Client: The target is a MarR family transcriptional regulator from the Pseudomonas syringae group.

Target sequence: MLDLKNPANQQMAMEAFFFGYQAFTAKADEMLDRRGFSRVHQRIVFFIARYPDLSVKELLTVLGVSKQALNAPLRQLIAMNLVHSAAPETDKRKRLLALTDEGIRFEQALRREQVKLLQRVFNEAGQEAVDGWMAVNRALGQTLQSGACPAGPEAE

Starting minibinder: SEEEELFAGFSPRFWREYGREQLEELARIVAGAADPEEARENAEYALRELRRLYRLARKARQFRVARRARRMLREVERM

Structure prediction before any mutation:
Amino acid sequence: MLDLKNPANQQMAMEAFFFGYQAFTAKADEMLDRRGFSRVHQRIVFFIARYPDLSVKELLTVLGVSKQALNAPLRQLIAMNLVHSAAPETDKRKRLLALTDEGIRFEQALRREQVKLLQRVFNEAGQEAVDGWMAVNRALGQTLQSGACPAGPEAE
Amino acid sequence: SEEEELFAGFSPRFWREYGREQLEELARIVAGAADPEEARENAEYALRELRRLYRLARKARQFRVARRARRMLREVERM
């Protein structure tokens, strides 16, 4: 087991997360950049696709970002007709978020590129590495579970 | 602080990419305000984050990142 009392091992593990994620998003980043979007835009559409009928408040909680980091990107997605905001029949003061048809296609295109990379990396790394990666990331995700949003469809 | 010591140990490659991403994100936040109240709130948020980035970069001896953070800090303060 990697000894995390050693500062070099701490930095190595944290940098692995950082650069791994940067690589994971690289193709999607190019697609986002062409629209003047950033990773925040992708994260917004990802979570709205996964958790339909999110409120803006719930979206902030799930993203773990400040209101300042969310406001302009969310307005841009609505203005470009990728996200729709509507009041539910049961509470017209509430604004719930959903993807439009174009938003669905946009989210799917970004996710497809990330899945292509993951499949290639998983094939190269092997099943044992994938199982370990899944176990670590599931455990990390559970440290954030305290809100209304579920950990995932199969978190049992 | 423990955060300062941790960041001081990160590689030059990390600092280059992290610094760029932080500065680009904060620039978008400042530029993206829809009205004067949001502009004030976004500027206050950006100042806090830029001061943190500057402090961490200085401690890590990442002077290019520190200079860019200070430059944006002065620009935001004039707003």
């Amino acid at each position: 087991m990697l000894d995390l009392k050693n500062p070099a091992n701490q930095q190595m593990a944290m940098e692995a997360f950082f650069f791994g994620y940067q690589a994971f998003t690289a193709k999607a980043d190019e697609m986002l950049d062409r629209r003047g979007f950033s990773r925040v835009h992708q994260r917004i559409v990802f979570f709205i696709a996964r958790y339909p009928d999110l409120s803006v408040k719930e979206l902030l909680t799930v993203l773990g970002v400040s209101k300042q980091a969310l406001n302009a990107p969310l307005r841009q997605l609505i203005a470009m007709n990728l996200v729709h905001s509507a009041a539910p029949e049961t509470d017209k003061r509430k604004r719930l978020l959903a993807l439009t048809d174009e938003g669905i296609r946009f989210e799917q295109a970004l996710r497809r590129e990330q899945v292509k990379l993951l499949q290639r990396v998983f094939n190269e790394a092997g099943q044992e590495a994938v199982d370990g990666w899944m176990a670590v990331n599931r455990a990390l995700g559970q440290t954030l579970q305290s809100g209304a949003c579920p950990a995932g469809p199969e978190a049992e | 602080s423990e955060e300062e010591e941790l960041f001081a140990g990160f590689s030059p490659r990390f600092w280059r990419e992290y610094g760029r991403e932080q500065l680009e994100e904060l620039a978008r936040i400042v530029a993206g305000a829809a009205d004067p109240e949001e502009a004030r709130e976004n500027a206050e948020y950006a100042l806090r984050e830029l001061r943190r980035l500057y402090r961490l970069a200085r401690k890590a001896r990442q002077f290019r990142v520190a200079r860019r953070a200070r430059r944006m800090l002065r620009e935001v303060e004039r707003m």

Consultant: Every structure and binding outcome here is computed, with no experiment behind it.

Client: Good or bad for binding: F10D in the binder?

Consultant: Very bad, by prediction. Binder F10 lies in a loop, against target Q11, M14 and E15. With aspartate, no reliable placement of the binder emerges. It probably removes nonpolar cover from M14 while bringing a negative charge close to E15. The starting design remains the reference.

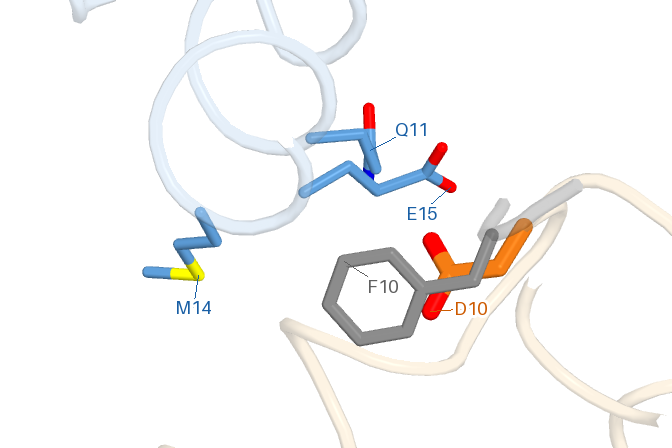
F10D laid onto the earlier pose, with the old side chain gray, the new one orange, and target Q11, M14 and E15 blue. The close-ups each come from a single predicted structure, whose polar contacts are dashed; a bond that most other predictions lack is treated as absent in the text.

Client: Does E5Q weaken binding?

Consultant: No, predicted binding looks unaffected. In the binder's first helix, either residue only grazes target Q11, so the charge seems to matter little. The reference stays.

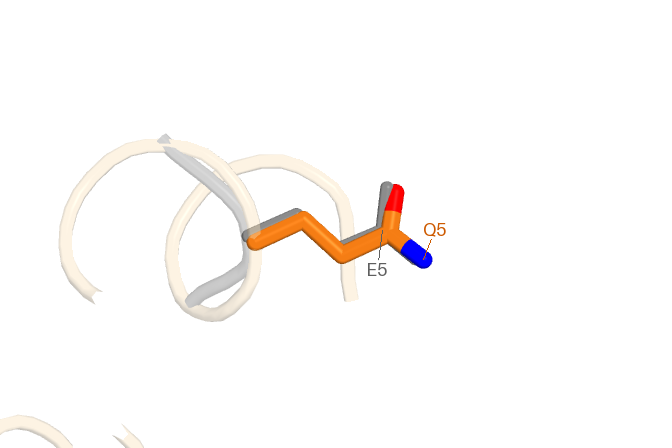
E5Q, with no target residue near enough to draw.

Client: Is complex formation favoured or disfavoured by E38Y?

Consultant: Disfavoured, in the model. Binder E38, in the third helix, forms a salt bridge with target R75. Tyrosine cannot supply that charge pairing, which may be why the variant has no dependable pose. We keep glutamate.

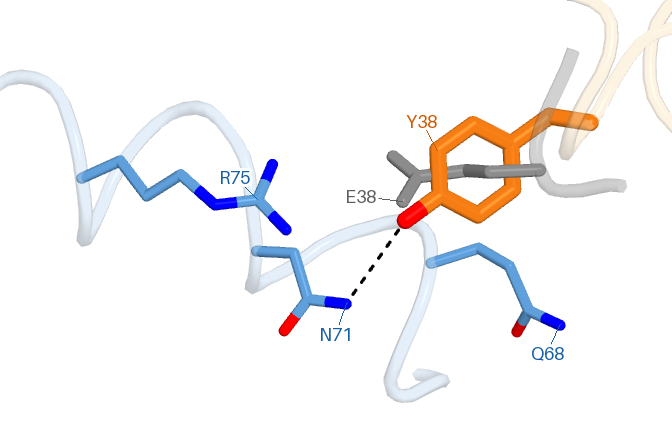
E38Y with target Q68, N71 and R75.

Client: Is the Y18F variant predicted to bind less well than the reference?

Consultant: No, comparable binding is predicted. Both rings rest against the target's own F18 from the binder's second helix, suggesting that the hydroxyl is dispensable. With nothing gained, tyrosine stays.

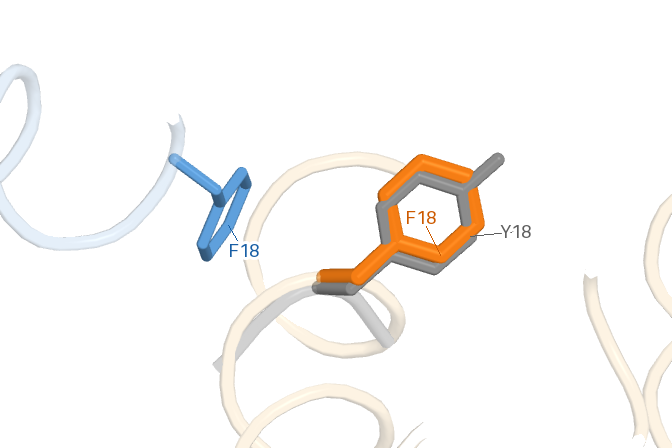
Binder Y18F with target F18.

Client: Does L6V improve binding, or is it a liability?

Consultant: Neither; it's predicted to be neutral. Binder L6, in the first helix, touches target Q11 and M14 and makes a backbone hydrogen bond to Q11. The shorter valine only brushes M14, so those contacts appear expendable. The reference is unchanged.

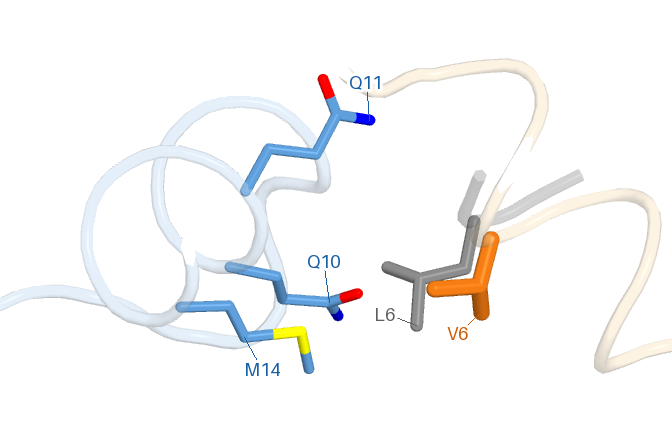
L6V with target Q10, Q11 and M14.

Client: Is R28D good or bad for binding?

Consultant: Neither good nor bad, as modelled. Binder R28, in the second helix, leans on target S38, whereas aspartate makes no lasting contact. That even a charge reversal is tolerated suggests a peripheral position. We leave it as arginine.

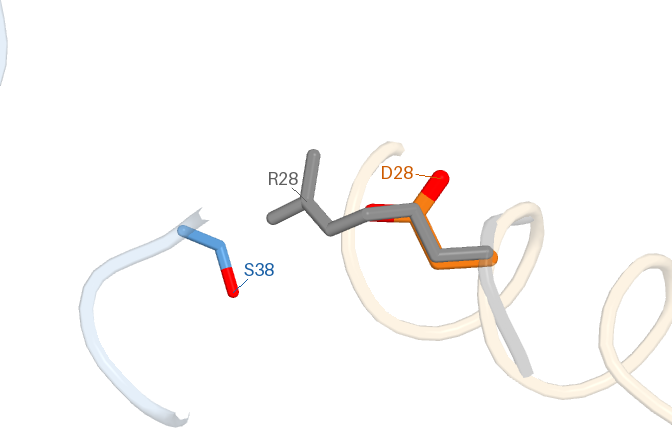
R28D with target S38.

Client: Does L6A weaken binding?

Consultant: No, computed binding is about the same. Alanine gives up leucine's contacts with target Q11 and M14 and makes no stable replacements. As with valine, the interface seems to manage without them. Leucine stays.

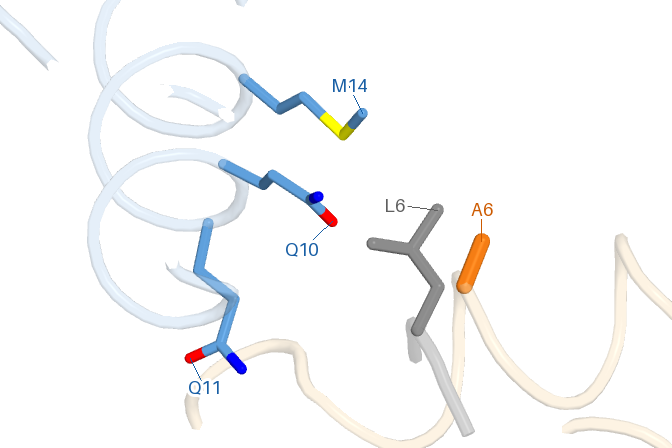
L6A with target Q10, Q11 and M14.

Client: Does E41Y favour or disfavour the complex?

Consultant: The prediction is that it disfavours it. Binder E41, in the third helix, only skims target K67 and Q68, while tyrosine settles against Q68. That closer contact doesn't explain the decline, though losing a negative charge near K67 might. We drop the mutation.

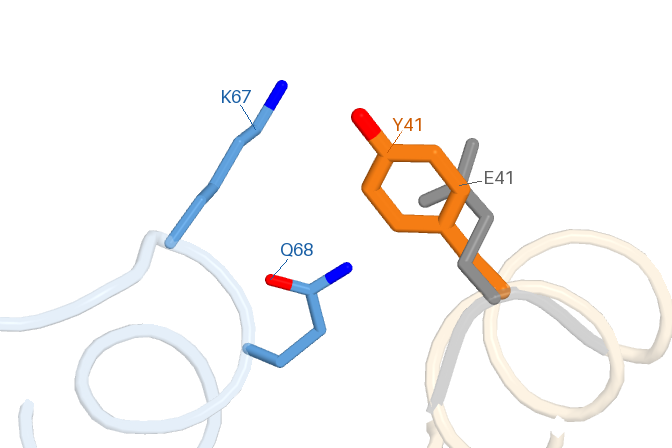
E41Y with target K67 and Q68.

Client: Is the E25R variant expected to bind less well than the reference?

Consultant: Yes, much weaker binding is expected. Binder E25, in the second helix, has only glancing contact with target V40 and A69, yet arginine leaves the binder without a credible pose. A long, positive side chain may be unwelcome near target R39, though the contacts don't establish that. The reference stands.

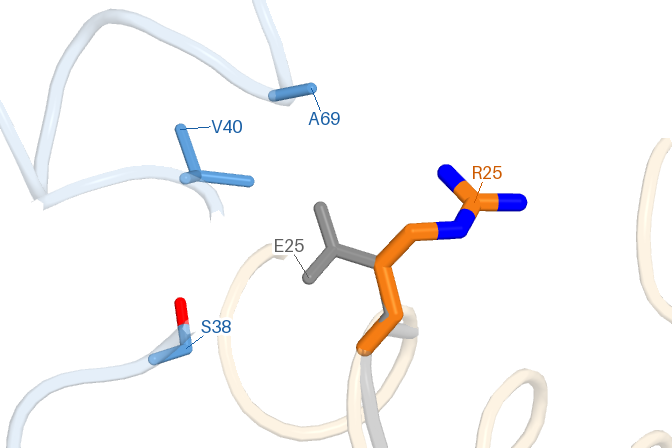
E25R laid onto the earlier pose, with target S38, V40 and A69.

Client: Is E25L an improvement or a liability?

Consultant: Neither, according to the prediction. Leucine just reaches target V40, and binder R28 gains a hydrogen bond to the backbone of target G36. The negative charge thus seems optional, pointing to arginine's own charge or length as the trouble in the previous round. E25 is retained.

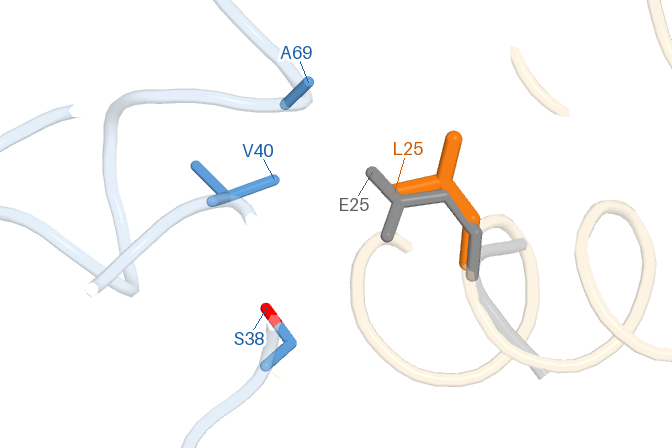
E25L with target S38, V40 and A69.

Client: Good or bad for binding: E17V?

Consultant: Very good, by prediction. Binder E17, in the second helix, lies against target F18, F19 and Q22 and hydrogen-bonds to Q22. Valine keeps contact with F18 and Q22 but loses the F19 contact and the hydrogen bond. A compact nonpolar group probably suits this aromatic patch better than a carboxylate, which is costly to shield from water. The E17V design becomes the reference.

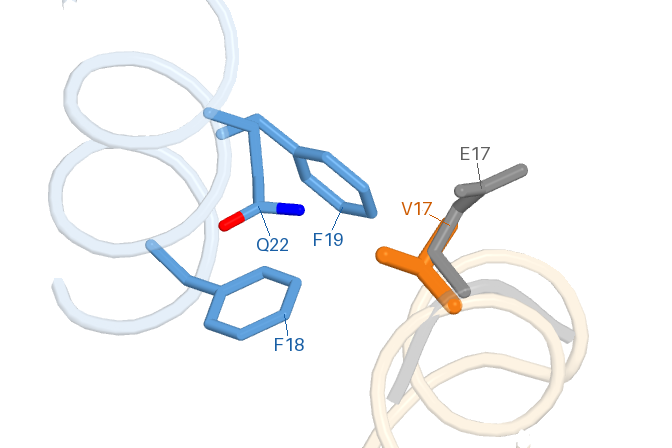
E17V with target F18, F19 and Q22.

Client: Does adding Y45W weaken binding?

Consultant: Yes, in the model it does. In the binder's third helix, tryptophan meets target S66 and Q68 just as tyrosine does, but binder Y18 loses touch with target F18. The larger ring may shift how the binder sits, at a cost elsewhere. We keep Y45.

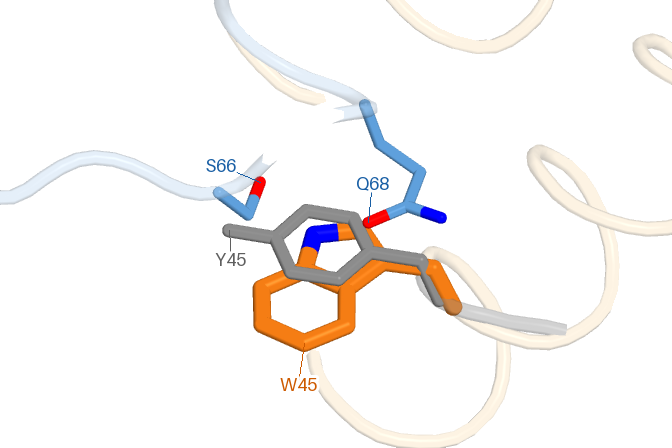
Y45W with target S66 and Q68.

Client: Is complex formation favoured or disfavoured by E38Q?

Consultant: Strongly disfavoured, as computed. The salt bridge to target R75 becomes a hydrogen bond, and binder Y18 again parts from target F18. Glutamine is nearly glutamate's shape, so this result and the tyrosine one together suggest that the charge itself matters. E38 stays.

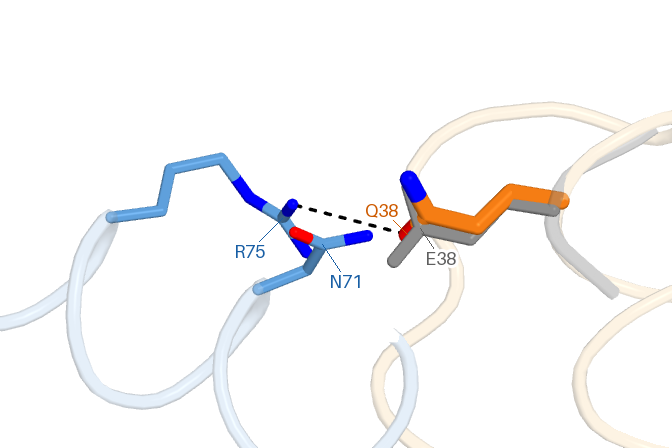
E38Q with target N71 and R75.

Client: Is the F10L variant predicted to bind less well than the reference?

Consultant: No; better binding is predicted. In the current reference, binder F10 contacts target M14 and E15, while leucine sits against Q11 and M14. It stays nonpolar and may fit around the methionine more comfortably than a rigid ring. The reference now carries E17V+F10L.

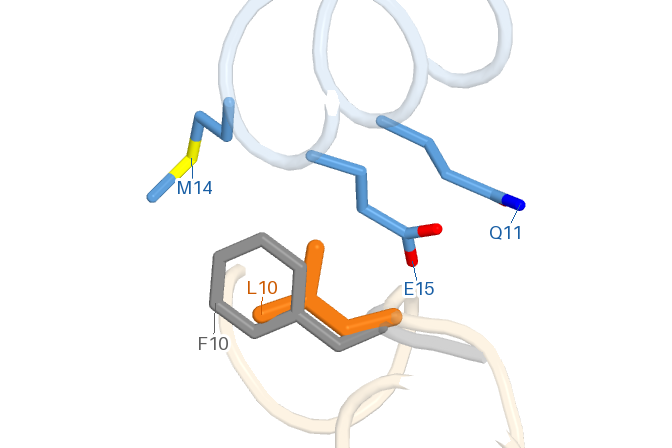
F10L with target Q11, M14 and E15.

Client: Does L10S improve binding, or is it a liability?

Consultant: It's a predicted liability. Serine loses target M14 and only flanks Q11 and E15, and a new contact between binder V17 and target F19 doesn't compensate. Like aspartate, it suggests that this loop position needs nonpolar bulk. We keep leucine.

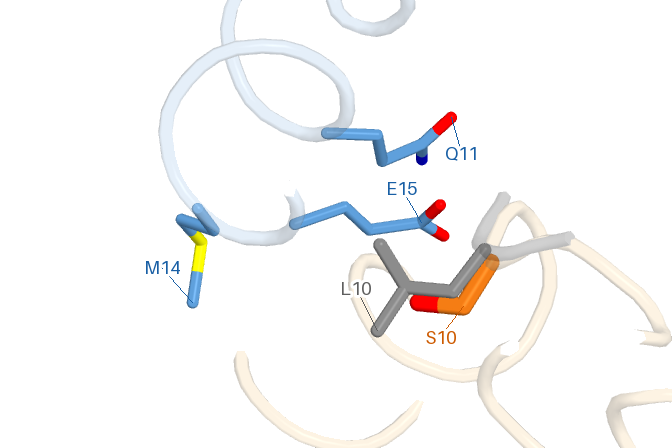
L10S with target Q11, M14 and E15.

Client: And Y18P, good or bad?

Consultant: Very bad, as modelled. Binder Y18 rests on target F18, and with proline no trustworthy complex emerges. Proline removes the ring and lacks the backbone hydrogen donor a helix needs, so it may also distort the second helix. This round cannot separate those effects. The reference is unchanged.

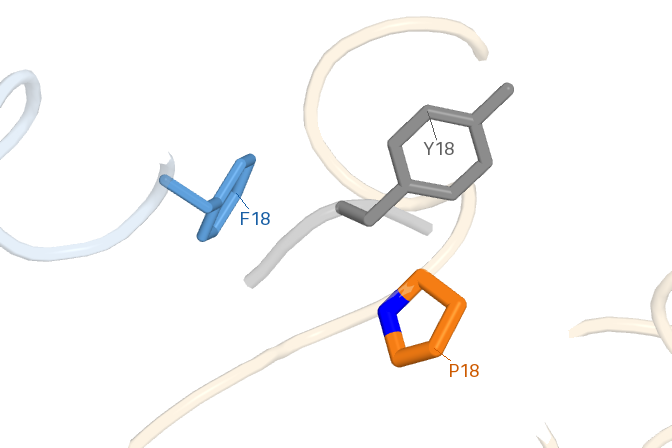
Binder Y18P laid onto the earlier pose, with target F18.

Client: Which design is best overall?

Consultant: The one with E17V+F10L. It is predicted to bind far better than the start, and its interface is modelled with confidence.

Final sequence: SEEEELFAGLSPRFWRVYGREQLEELARIVAGAADPEEARENAEYALRELRRLYRLARKARQFRVARRARRMLREVERM

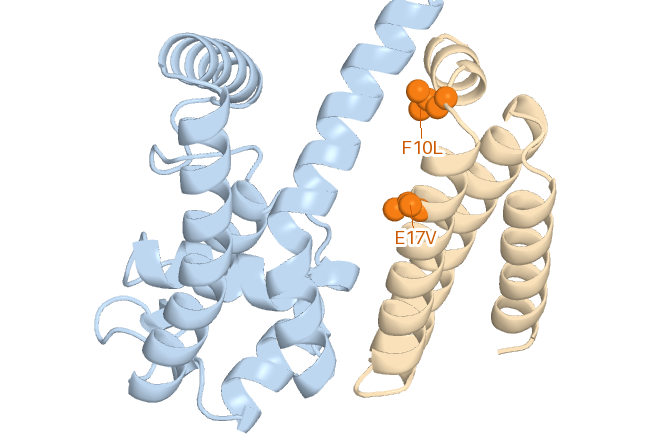
The final complex, with the target pale blue, the binder pale orange, and the side chains changed by F10L and E17V as orange spheres.

Client: What does this target want from a binder?

Consultant: The predictions favour nonpolar cover for the target helix bearing M14, F18 and F19. That means leucine at binder position 10, valine rather than glutamate at 17, and an aromatic ring at 18, where tyrosine and phenylalanine serve equally. At the other end, they favour glutamate at binder position 38, paired with target R75, and tyrosine over tryptophan at 45, beside target S66 and Q68.

Other contacts are modelled but never probed by mutation. Binder R13 meets target F19, and binder F14 meets target E15, F18 and F19. Binder S11 hydrogen-bonds to target E15, while binder E21 engages target Q22 and R39. Binder I29 and N42 touch target Q68, and the backbone of binder G32 bonds to target R75.

Binder positions 5, 6 and 28 tolerate the changes tried, and 25 accepts leucine. The predictions argue against small polar or acidic residues at 10, proline at 18, arginine at 25, losing the charge at 38, and tyrosine at 41. Here they reward matching each side chain's chemistry to its neighbours more than simply adding contact.